# Tuning a nanobody against a gene transfer agent family protein

The target is a gene transfer agent family protein from Sphingomonadales, possibly a single domain of it.

Target sequence: MSGAVNSARGEAALELGGETLRLRPSFAALVAAEEEPGPLFELVDRAADGKLSLSDIAALFWHCLVDPPGGLTREALGEAIVEAGLAKLSPVLRGILKQILGGR

The site is mostly helical. It includes target V44 and A47 to D49, the loop residues G50 and K51, and a second stretch between L86 and L101. The binder is a nanobody, numbered sequentially along its chain.

Starting nanobody: QVQLVESGGGLVQPGGSLRLSCAASGFILSFKPTSWVRQAPGEGFEWVSSINLLDLIKDGDSAKGRFTTSRDDAKNTLYLQMSNLQPEDTGVYYCATQISASSRTEYDSWGQGTQVTVSS

Backbone model:
């Protein structure tokens, strides 16, 4: 299921429900993400301004998944995020947002 | 219930150091732009520093070179490490959530504050 994170490719690990999910904010992932929460710079602005929503977070994580486990649904990811707790996940989220702003 | 509780203040001699803590409950601290703000006796509030979700830290003139702001996401706690303290740093130190990341004067939640006294 979970594989080793490759930091040279900009990957991050998201620990949910005993699983390690791989996230990569690739160009394709970010383009796909923009279709849902909207332009990424607006998302980053909302994050900086304390106005990021759960749906923003779930959408960003969802579109950045690399080789997700078979059968993982958007809703299951959202429930796992709630179960894990946003405070625990904020460092991963911060890392992705920083890559969006500054690369690598 | 949203709550911010400062601690770590005390009496220190000039040149000394203190580490202030601000424990947050009822909300996730890292998702809100948050500031350290201080008030000297008989004075208005002075913005000391701020931090947001992206770890963008901004320091006021009083903090530059002497104070370091940090946050522990797992403990939902904000810190202010103060060094080389001087008598003019005496006052009550508060942590407060900002209405927006660009606002250094508008806050929606405040702690009760912790007293810092630097006496020669």
């Amino acid at each position: 299921m979970s594989g080793a994170v490759n930091s040279a490719r900009g990957e991050a690990a998201l620990e949910l429900g005993g699983e390690t999910l791989r996230l990569r904010p690739s160009f394709a992932a970010l383009v796909a993400a923009e279709e849902e929460p909207g332009p990424l710079f607006e998302l980053v602005d909302r994050a900086a301004d304390g106005k990021l929503s759960l749906s923003d977070i779930a959408a960003l994580f969802w579109h950045c998944l690399v080789d997700p486990p078979g059968g993982l649904t958007r809703e299951a990811l959202g429930e796992a995020i709630v179960e894990a707790g946003l405070a625990k996940l904020s460092p991963v989220l911060r890392g992705i947002l920083k890559q969006i702003l500054g690369g690598r | 219930q949203v709550q911010l509780v400062e601690s770590g203040g005390g009496l220190v001699q000039p040149g000394g150091s203190l580490r202030l803590s601000c424990a947050a409950s009822g909300f996730i601290l890292s998702f809100k732009p948050t500031s350290w703000v201080r008030q000297a006796p008989g004075e208005g509030f002075e913005w000391v520093s701020s931090i947001n979700l992206l770890d963008l830290i901004k320091d006021g003139d009083s903090a530059k070179g002497r104070f370091t702001t940090s946050r522990d996401d797992a403990k939902n706690t904000l810190y202010l490490q103060m060094s080389n303290l001087q008598p003019e740093d005496t006052g009550v130190y508060y942590c407060a959530t900002q209405i927006s990341a660009s606002s250094r004067t508008e806050y929606d939640s405040w702690g009760q504050g912790t007293q810092v006294t630097v006496s020669s």

Every structure and binding effect described here is predicted by computation, not measured. Each step makes substitutions in the template, the best design so far.

## Step 1

What does F31->R/L54->P do across CDR1 and CDR2?

Result: The pair is predicted to diminish binding sharply. In the template, binder F31 rests against target I57, L86, S90 and L93, and binder L54 against target A48 and L97. The variant has no reliable placement. Burying a charge or stiffening CDR2 with proline could each be responsible.

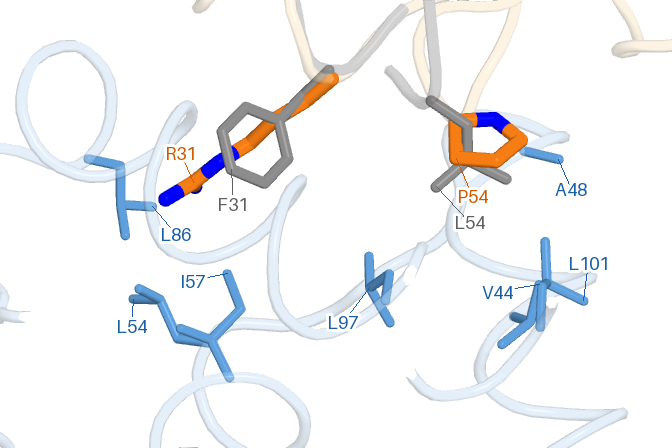
F31->R/L54->P laid onto the template's pose near target A48, I57, L86 and L97, with old side chains gray, new ones orange and target residues blue. These views use one predicted model apiece and draw its polar contacts as dashes; the discussion ignores those that don't recur across predictions.

## Step 2

How does S30->P/L53->F, in the same two loops, fare?

Result: It is expected to help, and becomes the template. Binder P30 gives up serine's hydrogen bond to target S90 and only grazes S90 and R94. Binder F53 keeps leucine's contact with target A47 and its backbone hydrogen bond to R94, while adding packing against S90, L93, R94 and L97. The broader ring plausibly fills this surface better, though neither substitution is tested alone.

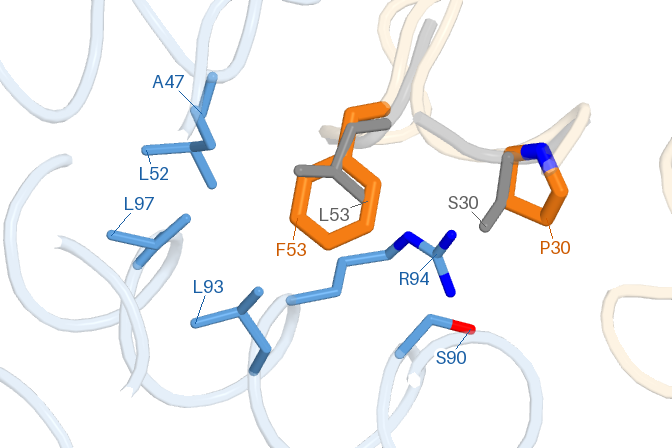
S30->P/L53->F beside target A47, S90, L93, R94 and L97.

## Step 3

What follows from K32->Q in CDR1?

Result: The substitution is predicted to boost binding and is carried forward. Binder K32 has no consistent contact, and the neutral Q32 merely brushes target G50, so the contacts do not explain the gain.

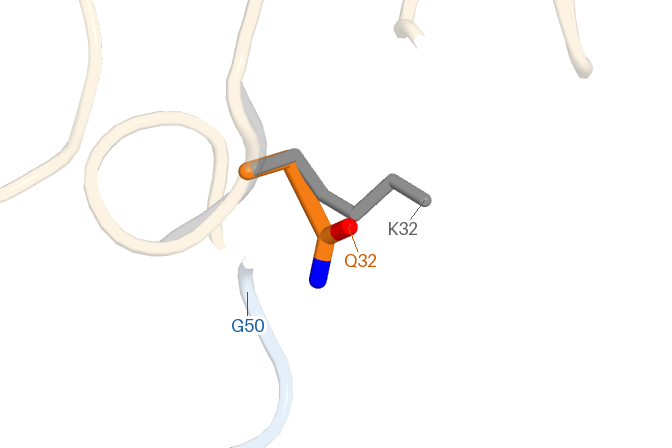
K32->Q near target G50.

## Step 4

What about N52->D/F53->R in CDR2?

Result: Expect this pair to hurt badly; the template stays. Binder N52 lies against target A48, next to the broad contact made by binder F53. With both replaced, the model finds no convincing pose. Two charges probably suit this largely nonpolar patch poorly.

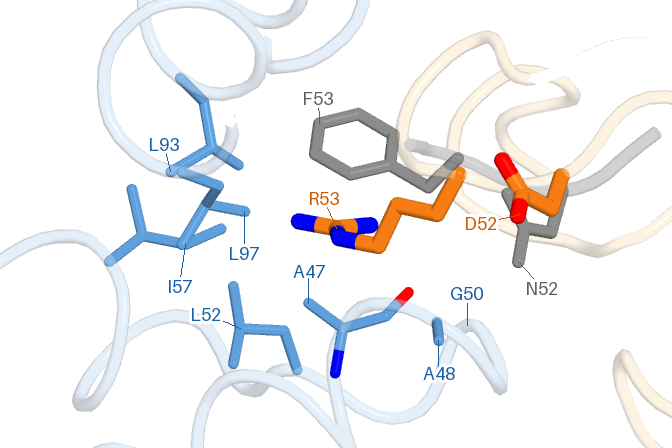
N52->D/F53->R with target A47, A48, L93 and L97.

## Step 5

How does CDR1 respond to I28->R?

Result: Predicted binding falls steeply, so I28 stays. Binder I28 sits against target L86 and A87, whereas the arginine variant cannot be placed with confidence. Those two nonpolar side chains offer a charge no partner, which may be why.

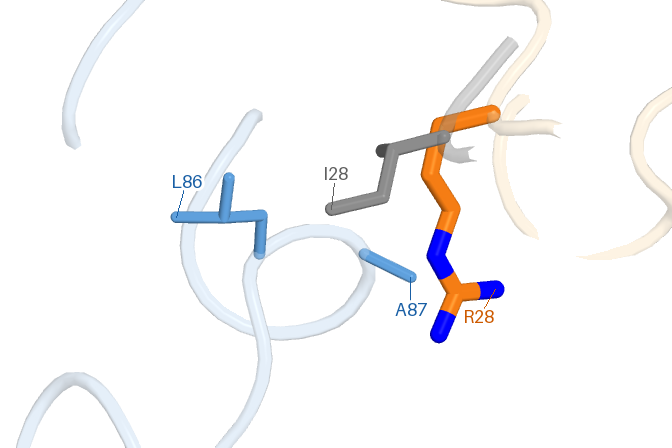
I28->R beside target L86 and A87.

## Step 6

What is the effect of P30->Y in CDR1?

Result: It is expected to hurt severely and is dropped. Unlike the lightly touching proline, binder Y30 presses against target S90 and R94 and hydrogen-bonds to S90. Binder L56 also reaches target L101. However, binder I28, F31 and F53 lose their contacts with target L86, L93 and L97, respectively. The bulky ring seems to shift the binder off its hydrophobic footing.

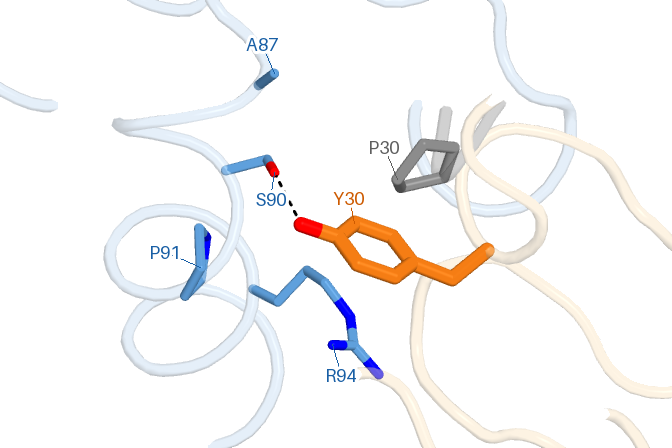
P30->Y with target A87, S90, P91 and R94.

## Step 7

What happens with P30->L/S100->H, in CDR1 and CDR3?

Result: Binding is predicted to diminish greatly, and the template stands. Binder P30 only skims target S90 and R94, as binder S100 does target D49, yet the variant has no dependable pose. Crowding at position 30 would fit step 6, but histidine may contribute.

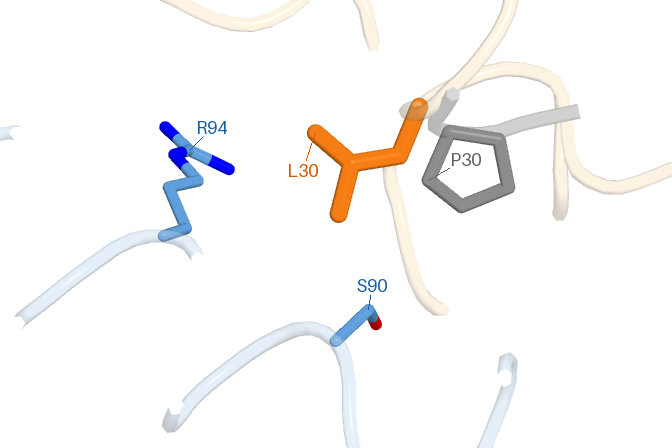
P30->L near target S90 and R94.

## Step 8

How does I28->W/Q32->S play out in CDR1?

Result: The pair is expected to hurt and is not kept. Binder W28 retains target A87 but trades L86 for packing and a hydrogen bond at S90, while binder S32 loses the faint touch on target G50. Elsewhere, binder F53 leaves target A47, and the framework's D73 loses its hydrogen bond to target S90. Tryptophan may displace useful contacts, though serine's share is unknown.

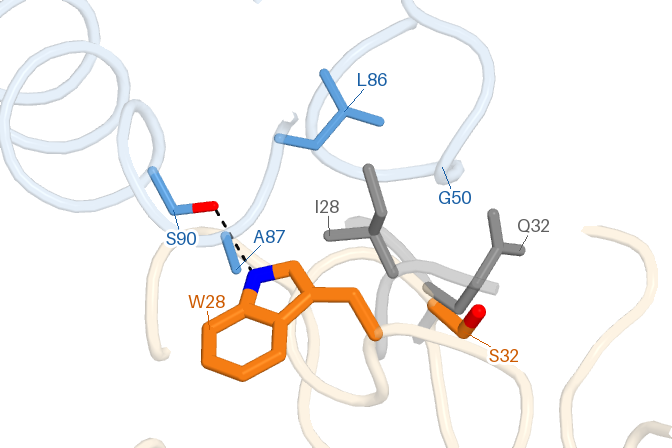
I28->W/Q32->S with target G50, L86, A87 and S90.

## Step 9

What does N52->V do in CDR2?

Result: A large drop in binding is predicted, so N52 remains. Binder N52 contacts target A48; with valine, no trustworthy pose emerges. The contacts do not say why, but asparagine may support a loop shape that branched valine, and perhaps step 4's aspartate, cannot.

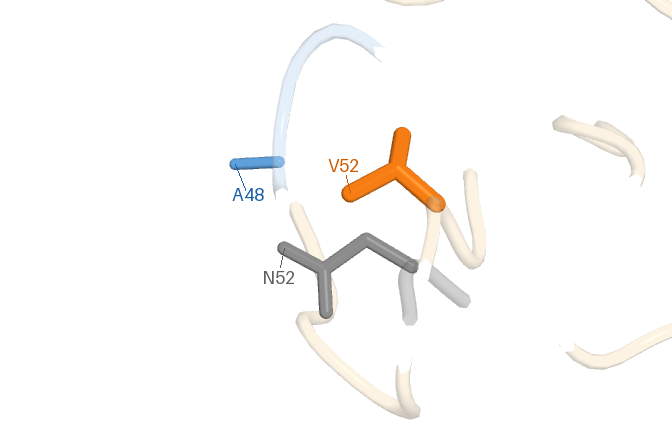
N52->V beside target A48.

## Step 10

What comes of L54->S in CDR2?

Result: This is expected to hurt considerably and is set aside. Binder L54 leans on target L97, and the serine variant lacks a credible pose. A short polar side chain probably cannot replace that leucine-to-leucine packing.

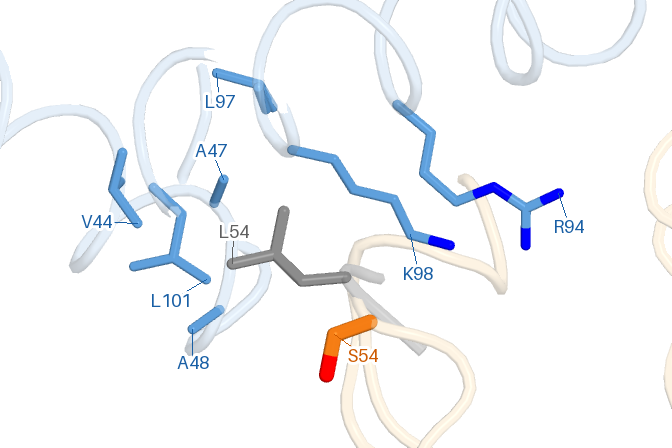
L54->S among target V44, A48, L97 and L101.

## Step 11

And L54->R, at the same position?

Result: Arginine is predicted to diminish binding sharply, leaving the template unchanged. The pose that holds binder L54 against target L97 becomes uncertain. Arginine has length, but would bring positive charge near target R94 and K98. Together with serine and proline, it suggests a need for leucine's nonpolar bulk and shape.

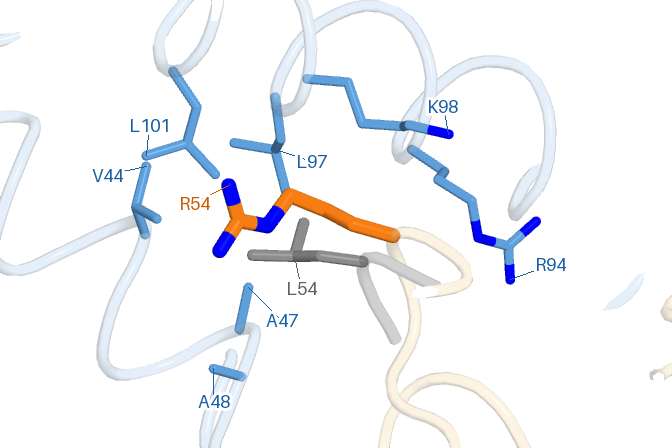
L54->R laid onto the template's pose near target R94, L97, K98 and L101.

## Step 12

How does D55->S/S100->D, in CDR2 and CDR3, compare?

Result: It is expected to hurt, so the template holds. Binder D55 forms salt bridges with target R94 and K98, which serine scarcely reaches. Binder D100 turns a light touch on target D49 into a meeting of like charges, and binder A101 loses its backbone hydrogen bond to D49. Lost attraction and added repulsion could both matter.

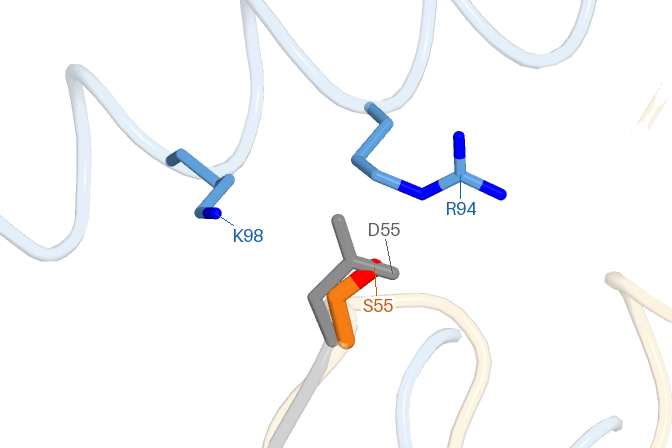
D55->S with target R94 and K98.

## Step 13

What does F31->Y bring to CDR1?

Result: Tyrosine is predicted to boost binding and joins the template. Binder Y31 preserves phenylalanine's packing against target L86, S90 and L93, and adds a hydrogen bond to the backbone of L86. The hydroxyl likely supplies a polar anchor without sacrificing the ring's fit.

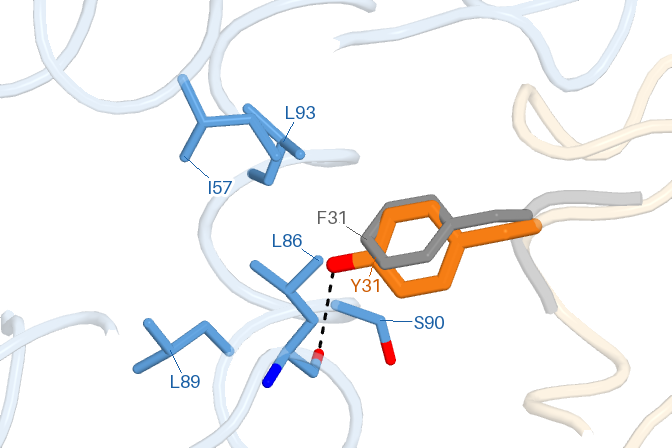
F31->Y with target L86, L89, S90 and L93.

## Step 14

What does Y31->I do at that position?

Result: Isoleucine is expected to hurt, and Y31 stays. Binder I31 contacts target L52 in place of L86, S90 and L93, and the backbone hydrogen bond disappears. Binder N52 and L54 gain contacts around target A47 and A48. But binder I28 loses target A87, D55 its salt bridge to target R94, and D73 its bond to target S90. Hydrophobicity without the ring appears insufficient to hold the pose.

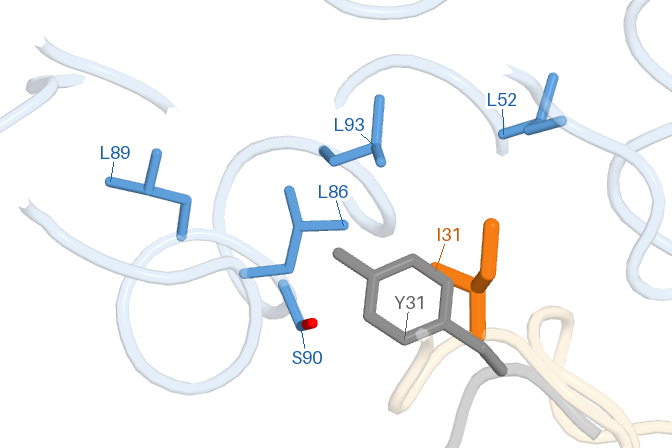
Y31->I with target L52, L86, S90 and L93.

## Step 15

What follows from L56->D/S100->K, in CDR2 and CDR3?

Result: The pair is expected to help and enters the template. Binder position 56 makes no lasting contact either way. Binder K100, like serine, only grazes target D49, and binder A101 stops packing against D49. The contacts leave the gain unexplained, although longer-range attraction between lysine and D49 is possible.

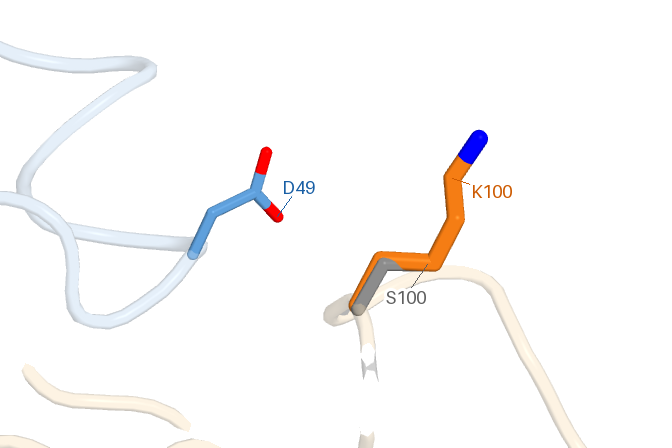
S100->K near target D49.

## Step 16

How does I28->R/A101->T, in CDR1 and CDR3, fare?

Result: The pair is predicted to diminish binding greatly and is discarded. In the template, binder I28 covers target L86 and A87, while binder A101 touches target A48 and makes a backbone hydrogen bond to D49. The variant has no reliable pose. Arginine alone has this effect in step 5, so threonine cannot be judged.

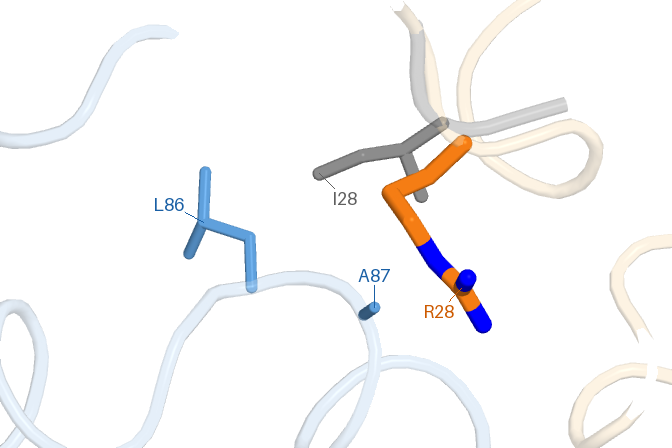
I28->R laid onto the template's pose beside target L86 and A87.

## The final design

The best design is the template from step 15, carrying S30->P/F31->Y/K32->Q/L53->F/L56->D/S100->K. It is predicted to bind far better than the start, with moderate confidence in the modelled interface.

Final nanobody: QVQLVESGGGLVQPGGSLRLSCAASGFILPYQPTSWVRQAPGEGFEWVSSINFLDDIKDGDSAKGRFTTSRDDAKNTLYLQMSNLQPEDTGVYYCATQIKASSRTEYDSWGQGTQVTVSS

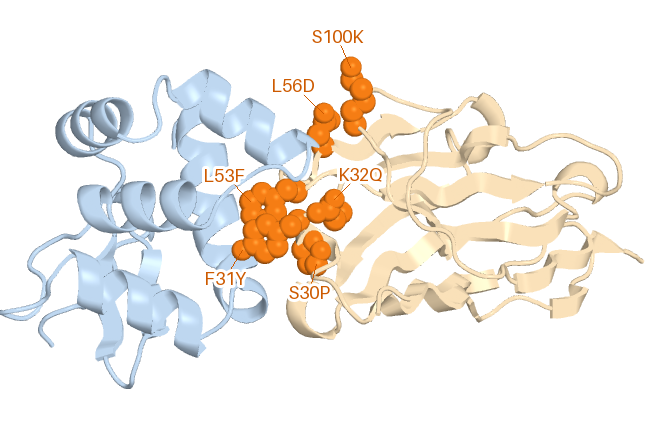
The whole final complex, with the target pale blue, the binder pale orange and side chains that differ from the start as orange spheres.

## What the target wants

The predictions favor a hydrophobic centre: binder I28 on target L86 and A87, aromatic Y31 and F53 around target S90 and L93, and binder L54 on target L97. Tyrosine at 31 also satisfies the backbone of target L86.

Around that centre, they favor acidic binder residues facing the target's basic ones, with D55 pairing with R94 and K98, and D73 with R94. On the other side, binder N52 and A101 meet target A48, while binder P33 and the backbone of A101 engage target D49.

They disfavor arginine at binder positions 28 and 54, serine at 54, tyrosine at 30, isoleucine at 31 and valine at 52. On evidence from paired substitutions only, they also argue against charge at 31 or 53 and an acid at 100. A new hydrogen bond is a poor predicted trade when it comes at the cost of the central packing.